The target was a HEAT repeat domain-containing protein from a Chloroflexota bacterium.

Target sequence: MASSEDKMIDFHISRLKDRQAEVLLRTIEELLKFGAKAERALPALEAVYKSATDPNVKEAAHRAGRTIFFASKNGNEGAV

Starting antibody Fv, numbered sequentially along each chain: VH: EVQLVESGGGLVQPGGSLRLSCAASGYTFTDYYMNWVRQAPGKGLEWVGWIDPETGEPTYAADFKRRFTFSLDTSKSTAYLQMNSLRAEDTAVYYCAKNLSELPILNDAFAVWGQGTLVTVSS VL: DIQLTQSPSSLSASVGDRVTITCSASQDIEFDLNWYQQKPGKAPKVLIYFVNLLQSGVPSRFSGSGSGTDFTLTISSLQPEDFATYYCQQTIGTPYTFGQGTKVEIK

Backbone model:
């Protein structure tokens, strides 16, 4: 079932295709606020990591990916 | 099955050079950084650096960046470690290792290691 | 560079003992702490990544805990195959660094 939260996560995932470093950094920051719930953003974050030329964007994508993954594995309720 | 196989170790004189190979199989070579780690006899583990096999961009731990060079042959799924100006303290088993996850961004732990190849630098 | 200091450097224990190994980082490494086991003549084997996540195939008697600068590997009931050297590793930033190792020996 799609939720408002799921739609918001999908919106941020779509913004990970932007070319501007400032947009990417803000989008990554917003995805981090969802924690484990943003697990499905991981492939898009990896695409940013691989394609980014700005080292701050590359680092932010890497850190966000590991943080979201860690949260998804350490939640009190299992993913469905 | 994911496998890493190092080769090219041996005995070399101080000041000499040696090239190690790491042949990878069972996964998409360009998706994962290739790490080099060494271990002197009876000692702990020391990270030498990594190479990004997609771009060829290396990162070295500071002690190695002047004497060691990473390179690749992506058509052979093989990474190379060129060691120059070798010293007695470079005597070690050299390992290559790759990270755990299909999505490298997620986990930098080294899940797959080769068997290691011994380099002995002896005067 | 981030220094990792393990304690103790070595220990002797009996089968069935609870074993605790600590790893202290010189700066905050959040949760980017991994544990490896190495037996003589063999390559290291990852046991735990991200502090407390067991690698597939690793027995549940291994567990990890900690955050920030202080981390612990625990073996709840030591088995004969657990006599090895254990290393912590940080991967928050390059250069990646390892602890000096903790050798677990049979008593």
């Amino acid at each position: 079932m799609a939720s408002s939260e799921d739609k918001m996560i999908d919106f941020h995932i779509s913004r990970l295709k932007d070319r501007q470093a400032e947009v990417l950094l803000r989008t990554i920051e917003e995805l981090l606020k969802f924690g484990a719930k943003a697990e499905r953003a991981l492939p898009a974050l990896e695409a940013v990591y691989k394609s980014a030329t700005d080292p701050n964007v590359k680092e932010a994508a890497h850190r966000a990916g590991r943080t979201i993954f860690f949260a998804s594995k350490n939640g009190n309720e299992g993913a469905v | 099955e994911v496998q890493l196989v190092e080769s090219g170790g041996g005995l070399v004189q101080p000041g000499g050079s040696l090239r190690l190979s790491c042949a990878a199989s069972g996964y998409t070579f360009t998706d994962y950084y290739m790490n080099w780690v060494r271990q002197a006899p009876g000692k702990g583990l020391e990270w030498v650096g990594w190479i990004d096999p997609e771009t060829g961009e290396p990162t070295y731990a500071a002690d190695f960046k002047r004497r060691f060079t990473f390179s690749l042959d992506t058509s052979k799924s093989t990474a190379y470690l060129q060691m120059n100006s070798l010293r007695a303290e470079d005597t070690a088993v050299y390992y290559c290792a790759k990270n755990l996850s299909e999505l490298p961004i997620l986990n930098d732990a080294f899940a797959v290691w080769g068997q290691g190849t011994l380099v002995t630098v002896s005067s | 560079d981030i220094q990792l200091t393990q304690s103790p450097s070595s220990l002797s224990a009996s089968v069935g003992d609870r074993v605790t190994i600590t790893c202290s980082a010189s700066q905050d490494i959040e949760f980017d702490l991994n544990w490896y086991q190495q037996k003589p003549g063999k390559a290291p084997k990852v046991l735990i990544y991200f502090v407390n996540l067991l690698q597939s195939g690793v027995p549940s008697r291994f567990s990890g805990s900690g955050s920030g600068t202080d981390f612990t590997l625990t073996i709840s009931s030591l088995q004969p195959e657990d006599f090895a050297t254990y290393y912590c590793q940080q991967t928050i930033g390059t250069p990646y660094t390892f602890g000096q190792g903790t050798k677990v020996e049979i008593k």

All structures and effects on binding were computed, not measured, and reflect how a structure prediction model judged the interface.

Trial 1 combined heavy-chain Ser101His with light-chain Asp32Asn and Ile92Asp. Predicted binding was stronger, and this became the running best. Heavy-chain His101 packed against target Phe69, where serine had made no consistent contact. Light-chain Asn32 traded a salt bridge with target Arg66 for a hydrogen bond. Light-chain Asp92 formed a salt bridge and a backbone hydrogen bond with target Arg63, which isoleucine had only grazed. The heavy-chain CDR-H3 loop also gained backbone hydrogen bonds to target His62 and Arg66, though some other contacts were lost. No single mutation could be credited.

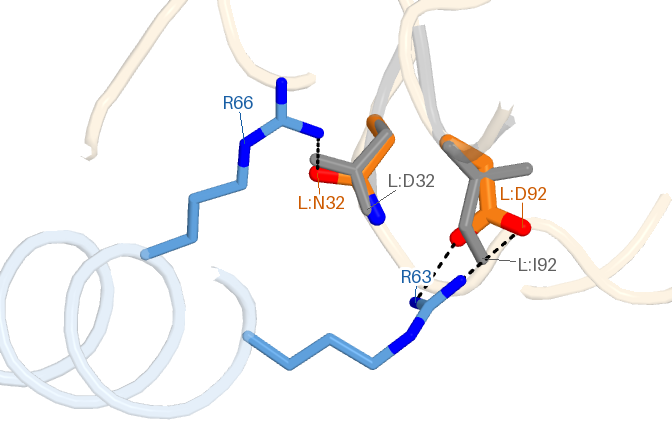
Light-chain Asp32Asn and Ile92Asp beside target Arg63 and Arg66, with old side chains gray, new ones orange and target residues blue. Only one of the repeated predictions is pictured each time, with dashes for its possible hydrogen bonds; a bond that most other predictions lack is treated as absent in the text.

Trial 2, light-chain Val51Ala and Gly93Ser, scored above the running best, and both mutations were kept. Neither residue at light-chain position 51 steadily touched the target, and Ser93 merely brushed target Arg63. Light-chain Asn52 gained packing against target Phe70, while light-chain Tyr96 lost a hydrogen bond to target Arg66. These contacts did not clearly explain the gain.

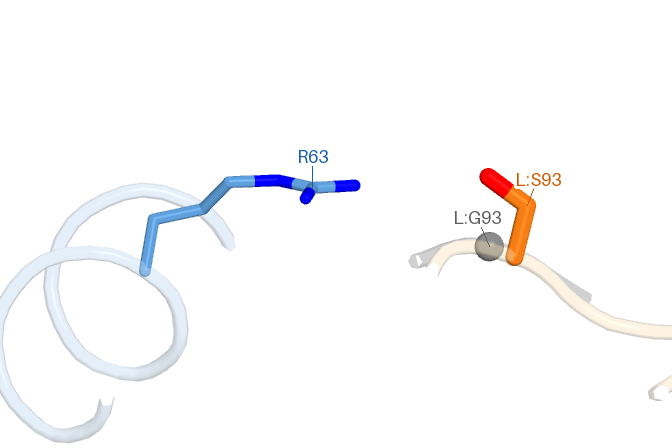
Light-chain Gly93Ser beside target Arg63.

In trial 3, light-chain Thr91Val was predicted to stabilize the complex and was carried forward. The backbone hydrogen bond from this CDR-L3 position to target Arg66 persisted, and heavy-chain Tyr33 gained packing against target Tyr49. Valine replaces threonine's hydroxyl with a methyl group, which may have supported the loop better without altering its direct contact.

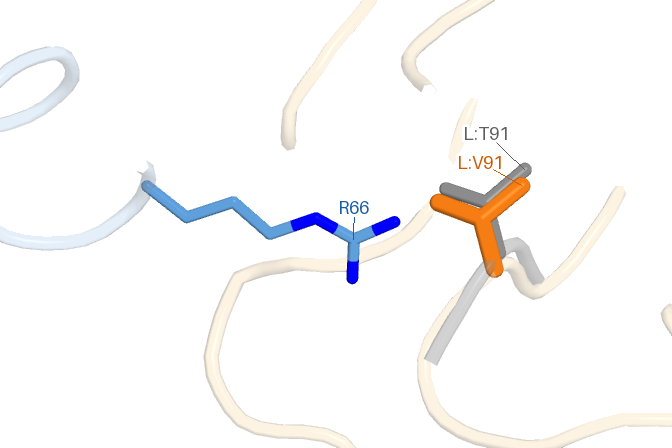
Light-chain Thr91Val beside target Arg66.

Trial 4 introduced heavy-chain Glu54Asp with light-chain Asn52Ile and Asp92Gly. It scored below the running best and was dropped. Heavy-chain Asp54 retained the salt bridge to target Lys50, and light-chain Ile52 still lay against target Phe70. Light-chain Gly92, however, lost the salt bridge and backbone hydrogen bond to target Arg63. Removing that acidic partner was a plausible cause, though it was not tested alone.

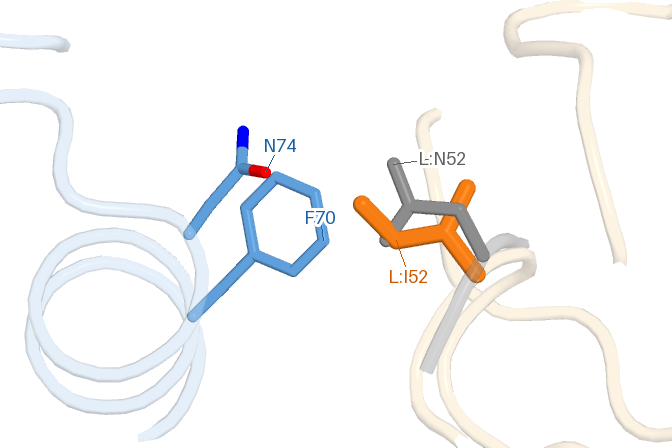
Light-chain Asn52Ile with target Phe70 and Asn74.

Trial 5 paired heavy-chain Thr30Asp and Leu106Trp, and predicted binding was much weaker. Neither was kept. Heavy-chain position 30 had no lasting target contact before or after. Tryptophan reached target Leu42 and still touched Phe69, but lost leucine's packing and backbone hydrogen bond with target Arg66. Neighboring heavy-chain Leu103 and Ile105 also lost contacts, suggesting that the bulky ring displaced the loop.

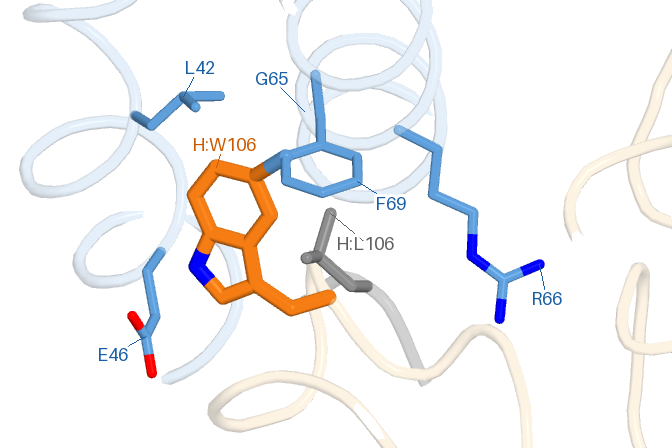
Heavy-chain Leu106Trp among target Leu42, Glu46, Gly65, Arg66 and Phe69.

Trial 6 made heavy-chain Glu54Asn with light-chain Asn52Lys and Val91Thr. The set was predicted to be strongly deleterious and was discarded. Neutral heavy-chain Asn54 gave up the salt bridge to target Lys50. Light-chain Lys52 kept the packing against target Phe70, and light-chain Thr91 kept the backbone bond to target Arg66. Both the lost charge pair and the reversal of trial 3 may have contributed.

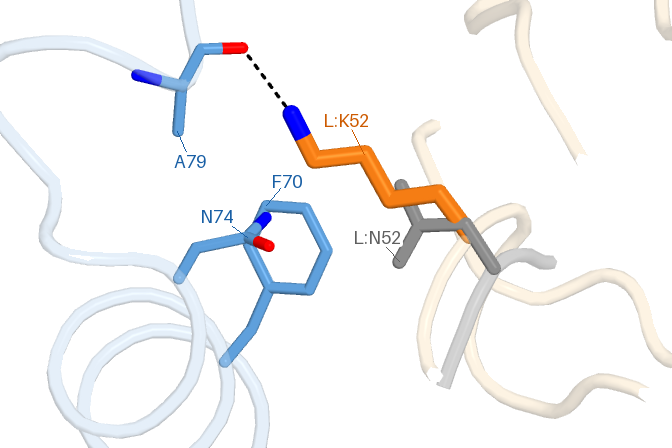
Light-chain Asn52Lys with target Phe70, Asn74 and Ala79.

Trial 7 tested heavy-chain Leu106Thr alone. It was predicted to weaken binding greatly, so leucine stayed. Leucine had engaged target Arg66 and Phe69, whereas threonine held no consistent contact. Adjacent heavy-chain Ile105 also lost its packing against target Ala61 and its backbone bond to target His62. The shorter, more polar side chain apparently could not anchor the loop on this surface.

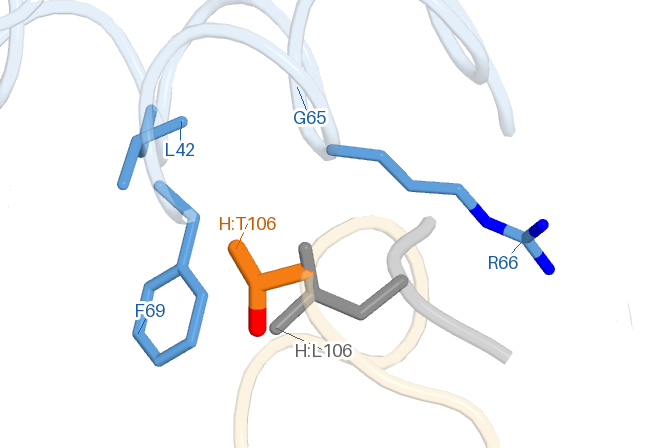
Heavy-chain Leu106Thr among target Leu42, Gly65, Arg66 and Phe69.

Trial 8, heavy-chain Leu103Val with light-chain Asp92Gly, scored far below the running best and was set aside. The shorter valine only skimmed target Glu46, against which leucine had packed, and glycine again forfeited the bonds to target Arg63. Heavy-chain Pro104 and Ile105 lost contacts too. Loosening both CDR-H3 and CDR-L3 could explain the size of the drop.

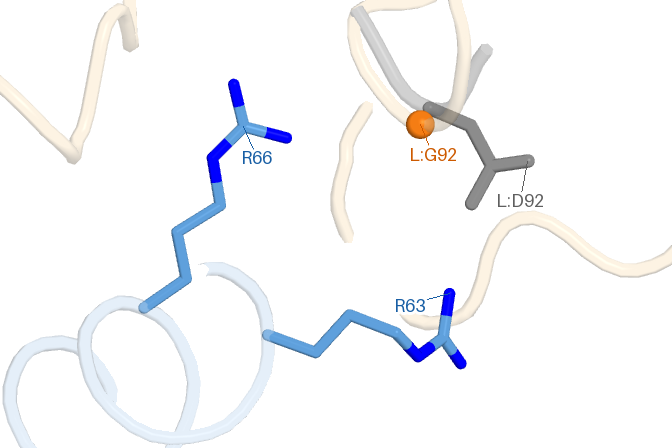
Light-chain Asp92Gly beside target Arg63 and Arg66.

In trial 9, heavy-chain Leu100Pro and Asn107Gln with light-chain Leu53Lys were predicted to destabilize the complex severely and were not retained. The variant could not be placed reliably on the target, so its contacts were unknown. Previously, heavy-chain Asn107 had made a backbone hydrogen bond with target Arg66, and light-chain Leu53 had rested against target Lys73. A lysine there might repel Lys73, and proline might distort CDR-H3 even from a position without steady target contact.

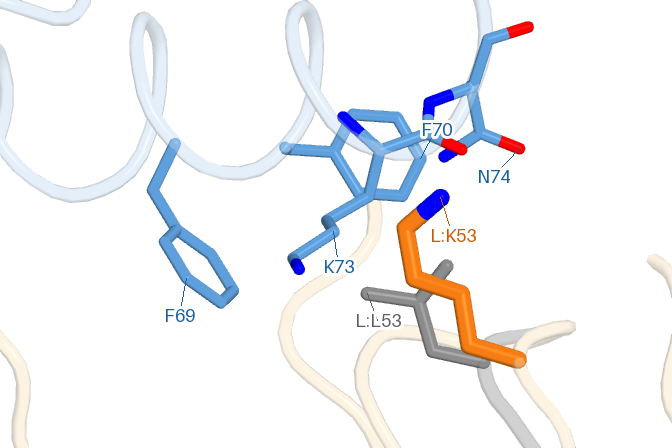
Light-chain Leu53Lys, laid onto the earlier design's pose, with target Phe69, Phe70, Lys73 and Asn74.

Trial 10 combined heavy-chain Ile105Asn with light-chain Phe31Arg and Asn32Gln. Predicted binding was far weaker, and the running best stood. No dependable binding mode emerged. Heavy-chain Ile105 had nestled among target Leu45, Glu46, Tyr49, Ala61 and His62, light-chain Phe31 had covered target Arg66, Thr67 and Phe70, and light-chain Asn32 had hydrogen-bonded to target Arg66. Replacing hydrophobic packing residues with polar or charged ones was a likely cost.

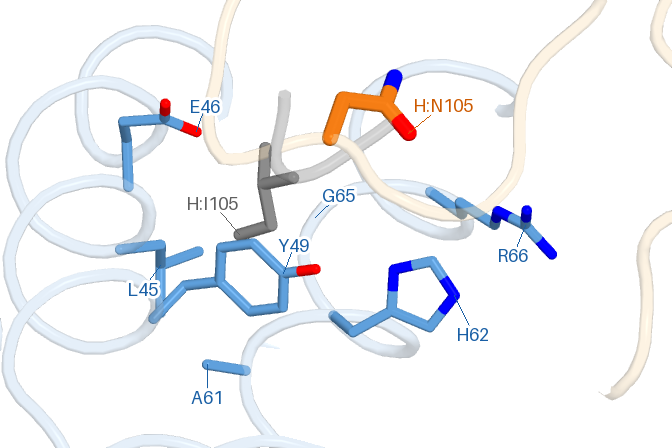
Heavy-chain Ile105Asn, laid onto the earlier design's pose, among target Leu45, Glu46, Tyr49, Ala61, His62, Gly65 and Arg66.

Trial 11 made only light-chain Phe31Tyr, which was predicted to be highly deleterious and was rejected. One added hydroxyl left the antibody's placement uncertain. Phenylalanine's site against target Arg66, Thr67 and Phe70 may lack room or a hydrogen-bond partner for that group, though no reliable new contacts were available to confirm this.

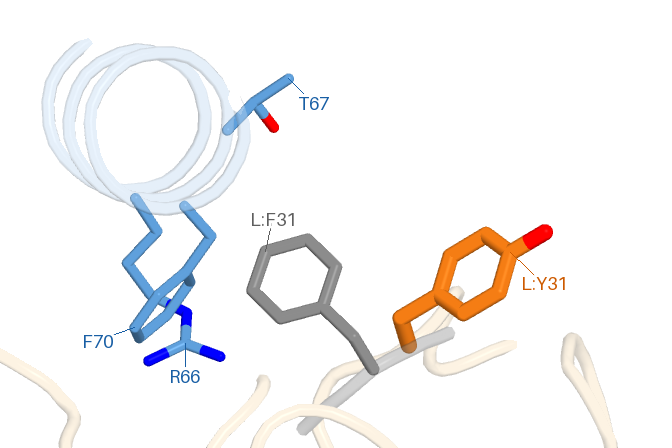
Light-chain Phe31Tyr beside target Arg66, Thr67 and Phe70.

Trial 12 joined heavy-chain Ile105Gly to light-chain Phe31Tyr and Asn52Arg. It scored far below the running best and was dropped. The modelled arrangement was again unreliable. Glycine removed the side chain that had filled the site around target Leu45 and Tyr49, and arginine replaced a residue lying against target Phe70. Since Phe31Tyr alone had produced a large drop, little could be inferred about its companions.

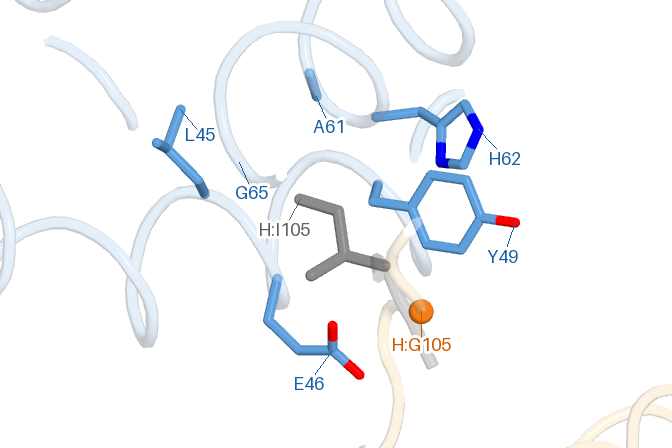
Heavy-chain Ile105Gly, laid onto the earlier design's pose, among target Leu45, Glu46, Tyr49, Ala61, His62 and Gly65.

In trial 13, heavy-chain Pro104Lys and Leu106Asp with light-chain Asn32Glu were predicted to weaken binding sharply, and none was kept. The new contacts could not be determined. Heavy-chain Pro104 had packed against target Glu46 and Lys50, and both other positions had engaged target Arg66. Putting a carboxylate where leucine had met target Phe69 was a plausible liability, consistent with trial 7.

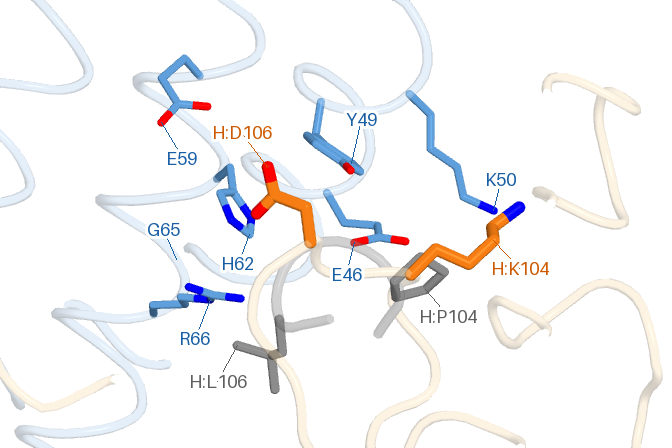
Heavy-chain Leu106Asp and Pro104Lys, laid onto the earlier design's pose, with target Glu46, Tyr49, Lys50, Glu59, His62, Gly65 and Arg66.

Trial 14 introduced heavy-chain Thr30Ala and Ile105Val with light-chain Tyr49Leu. Predicted binding was much weaker, leaving the running best unchanged. The variant had no trustworthy bound position. Heavy-chain Thr30 had made no steady contact, but valine shortened the extensively packed heavy-chain Ile105, and leucine removed a light-chain framework ring that had touched target Phe69. Either loss of packing could have mattered.

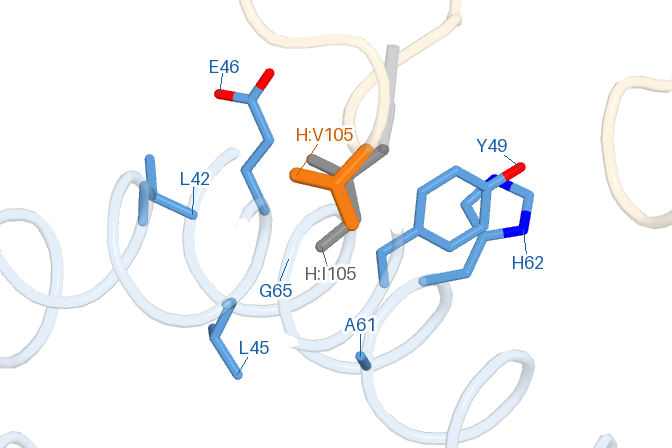
Heavy-chain Ile105Val among target Leu42, Leu45, Glu46, Tyr49, Ala61, His62 and Gly65.

Trial 15 paired heavy-chain Glu54Asp and Pro104Arg. The pair was predicted to strengthen binding and entered the running best. Proline had packed against target Glu46 and Lys50, whereas arginine packed against target Glu46 and Tyr49 and made a backbone hydrogen bond with Glu46. Heavy-chain Ile105 also reached target Gly65. These gains seemingly outweighed the costs: arginine's positive charge sat near target Lys50, heavy-chain Asp54 only grazed that lysine where glutamate had formed a salt bridge, and heavy-chain Tyr33 lost its packing against target Tyr49.

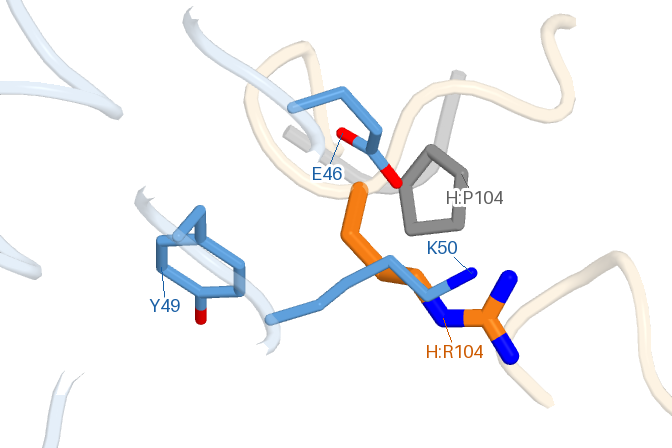
Heavy-chain Pro104Arg beside target Glu46, Tyr49 and Lys50.

Trial 16, light-chain Phe31Met, Phe50Val and Ser93Thr, was predicted to destabilize the complex greatly and was discarded. Its placement on the target was unresolved. Together, the phenylalanines had covered target Arg66, Thr67, Phe69 and Phe70, while serine had scarcely reached target Arg63. Losing flat rings suited to arginine and aromatic neighbors was the likeliest explanation.

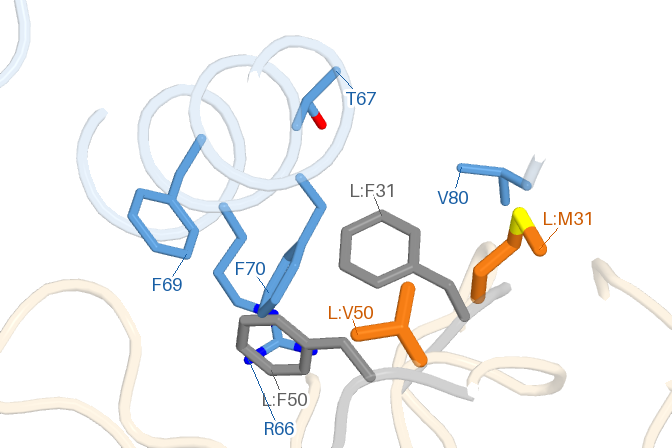
Light-chain Phe50Val and Phe31Met with target Arg66, Thr67, Phe69, Phe70 and Val80.

The overall best design came from trial 15 and scored far above the start, with a confidently predicted interface. It carried heavy-chain Glu54Asp, Ser101His and Pro104Arg, and light-chain Asp32Asn, Val51Ala, Thr91Val, Ile92Asp and Gly93Ser.

Final sequence: VH: EVQLVESGGGLVQPGGSLRLSCAASGYTFTDYYMNWVRQAPGKGLEWVGWIDPDTGEPTYAADFKRRFTFSLDTSKSTAYLQMNSLRAEDTAVYYCAKNLHELRILNDAFAVWGQGTLVTVSS VL: DIQLTQSPSSLSASVGDRVTITCSASQDIEFNLNWYQQKPGKAPKVLIYFANLLQSGVPSRFSGSGSGTDFTLTISSLQPEDFATYYCQQVDSTPYTFGQGTKVEIK

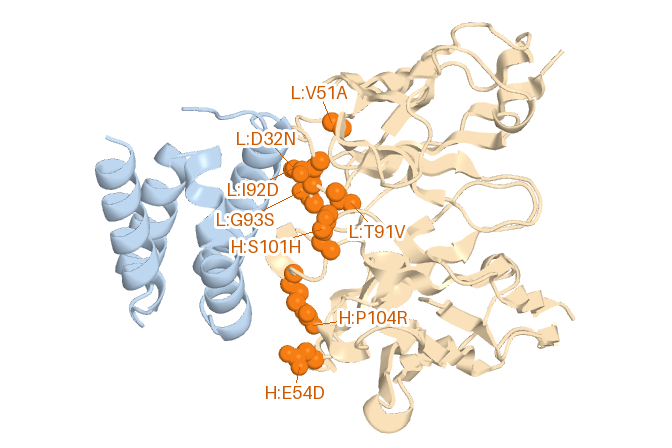
The whole final complex, with the target pale blue, the binder pale orange and side chains that differ from the start as orange spheres.

The predictions favored a binder that set hydrophobic CDR-H3 side chains of closely fitting size against the target's helices. Heavy-chain Ile105 filled the site around target Leu45, Tyr49 and His62, and heavy-chain Leu106 lay against target Arg66 and Phe69. Heavy-chain His101, Leu103 and Arg104 extended that packing, reinforced by backbone hydrogen bonds along the loop. On the light chain, the predictions favored aromatic Phe31, Tyr49 and Phe50 over the target's Arg66, Phe69 and Phe70 patch. They also favored light-chain Val91 over threonine, and the best design used light-chain Asn32 to hydrogen-bond with target Arg66 and acidic light-chain Asp92 to pair with target Arg63.

The clearest mutations to avoid were heavy-chain Leu106Thr and light-chain Phe31Tyr, each predicted to be very costly alone. Combined trials argued, less directly, against bulk or charge at heavy-chain position 106, smaller or polar residues at heavy-chain position 105, and removing the light chain's contacting rings or its Asp92.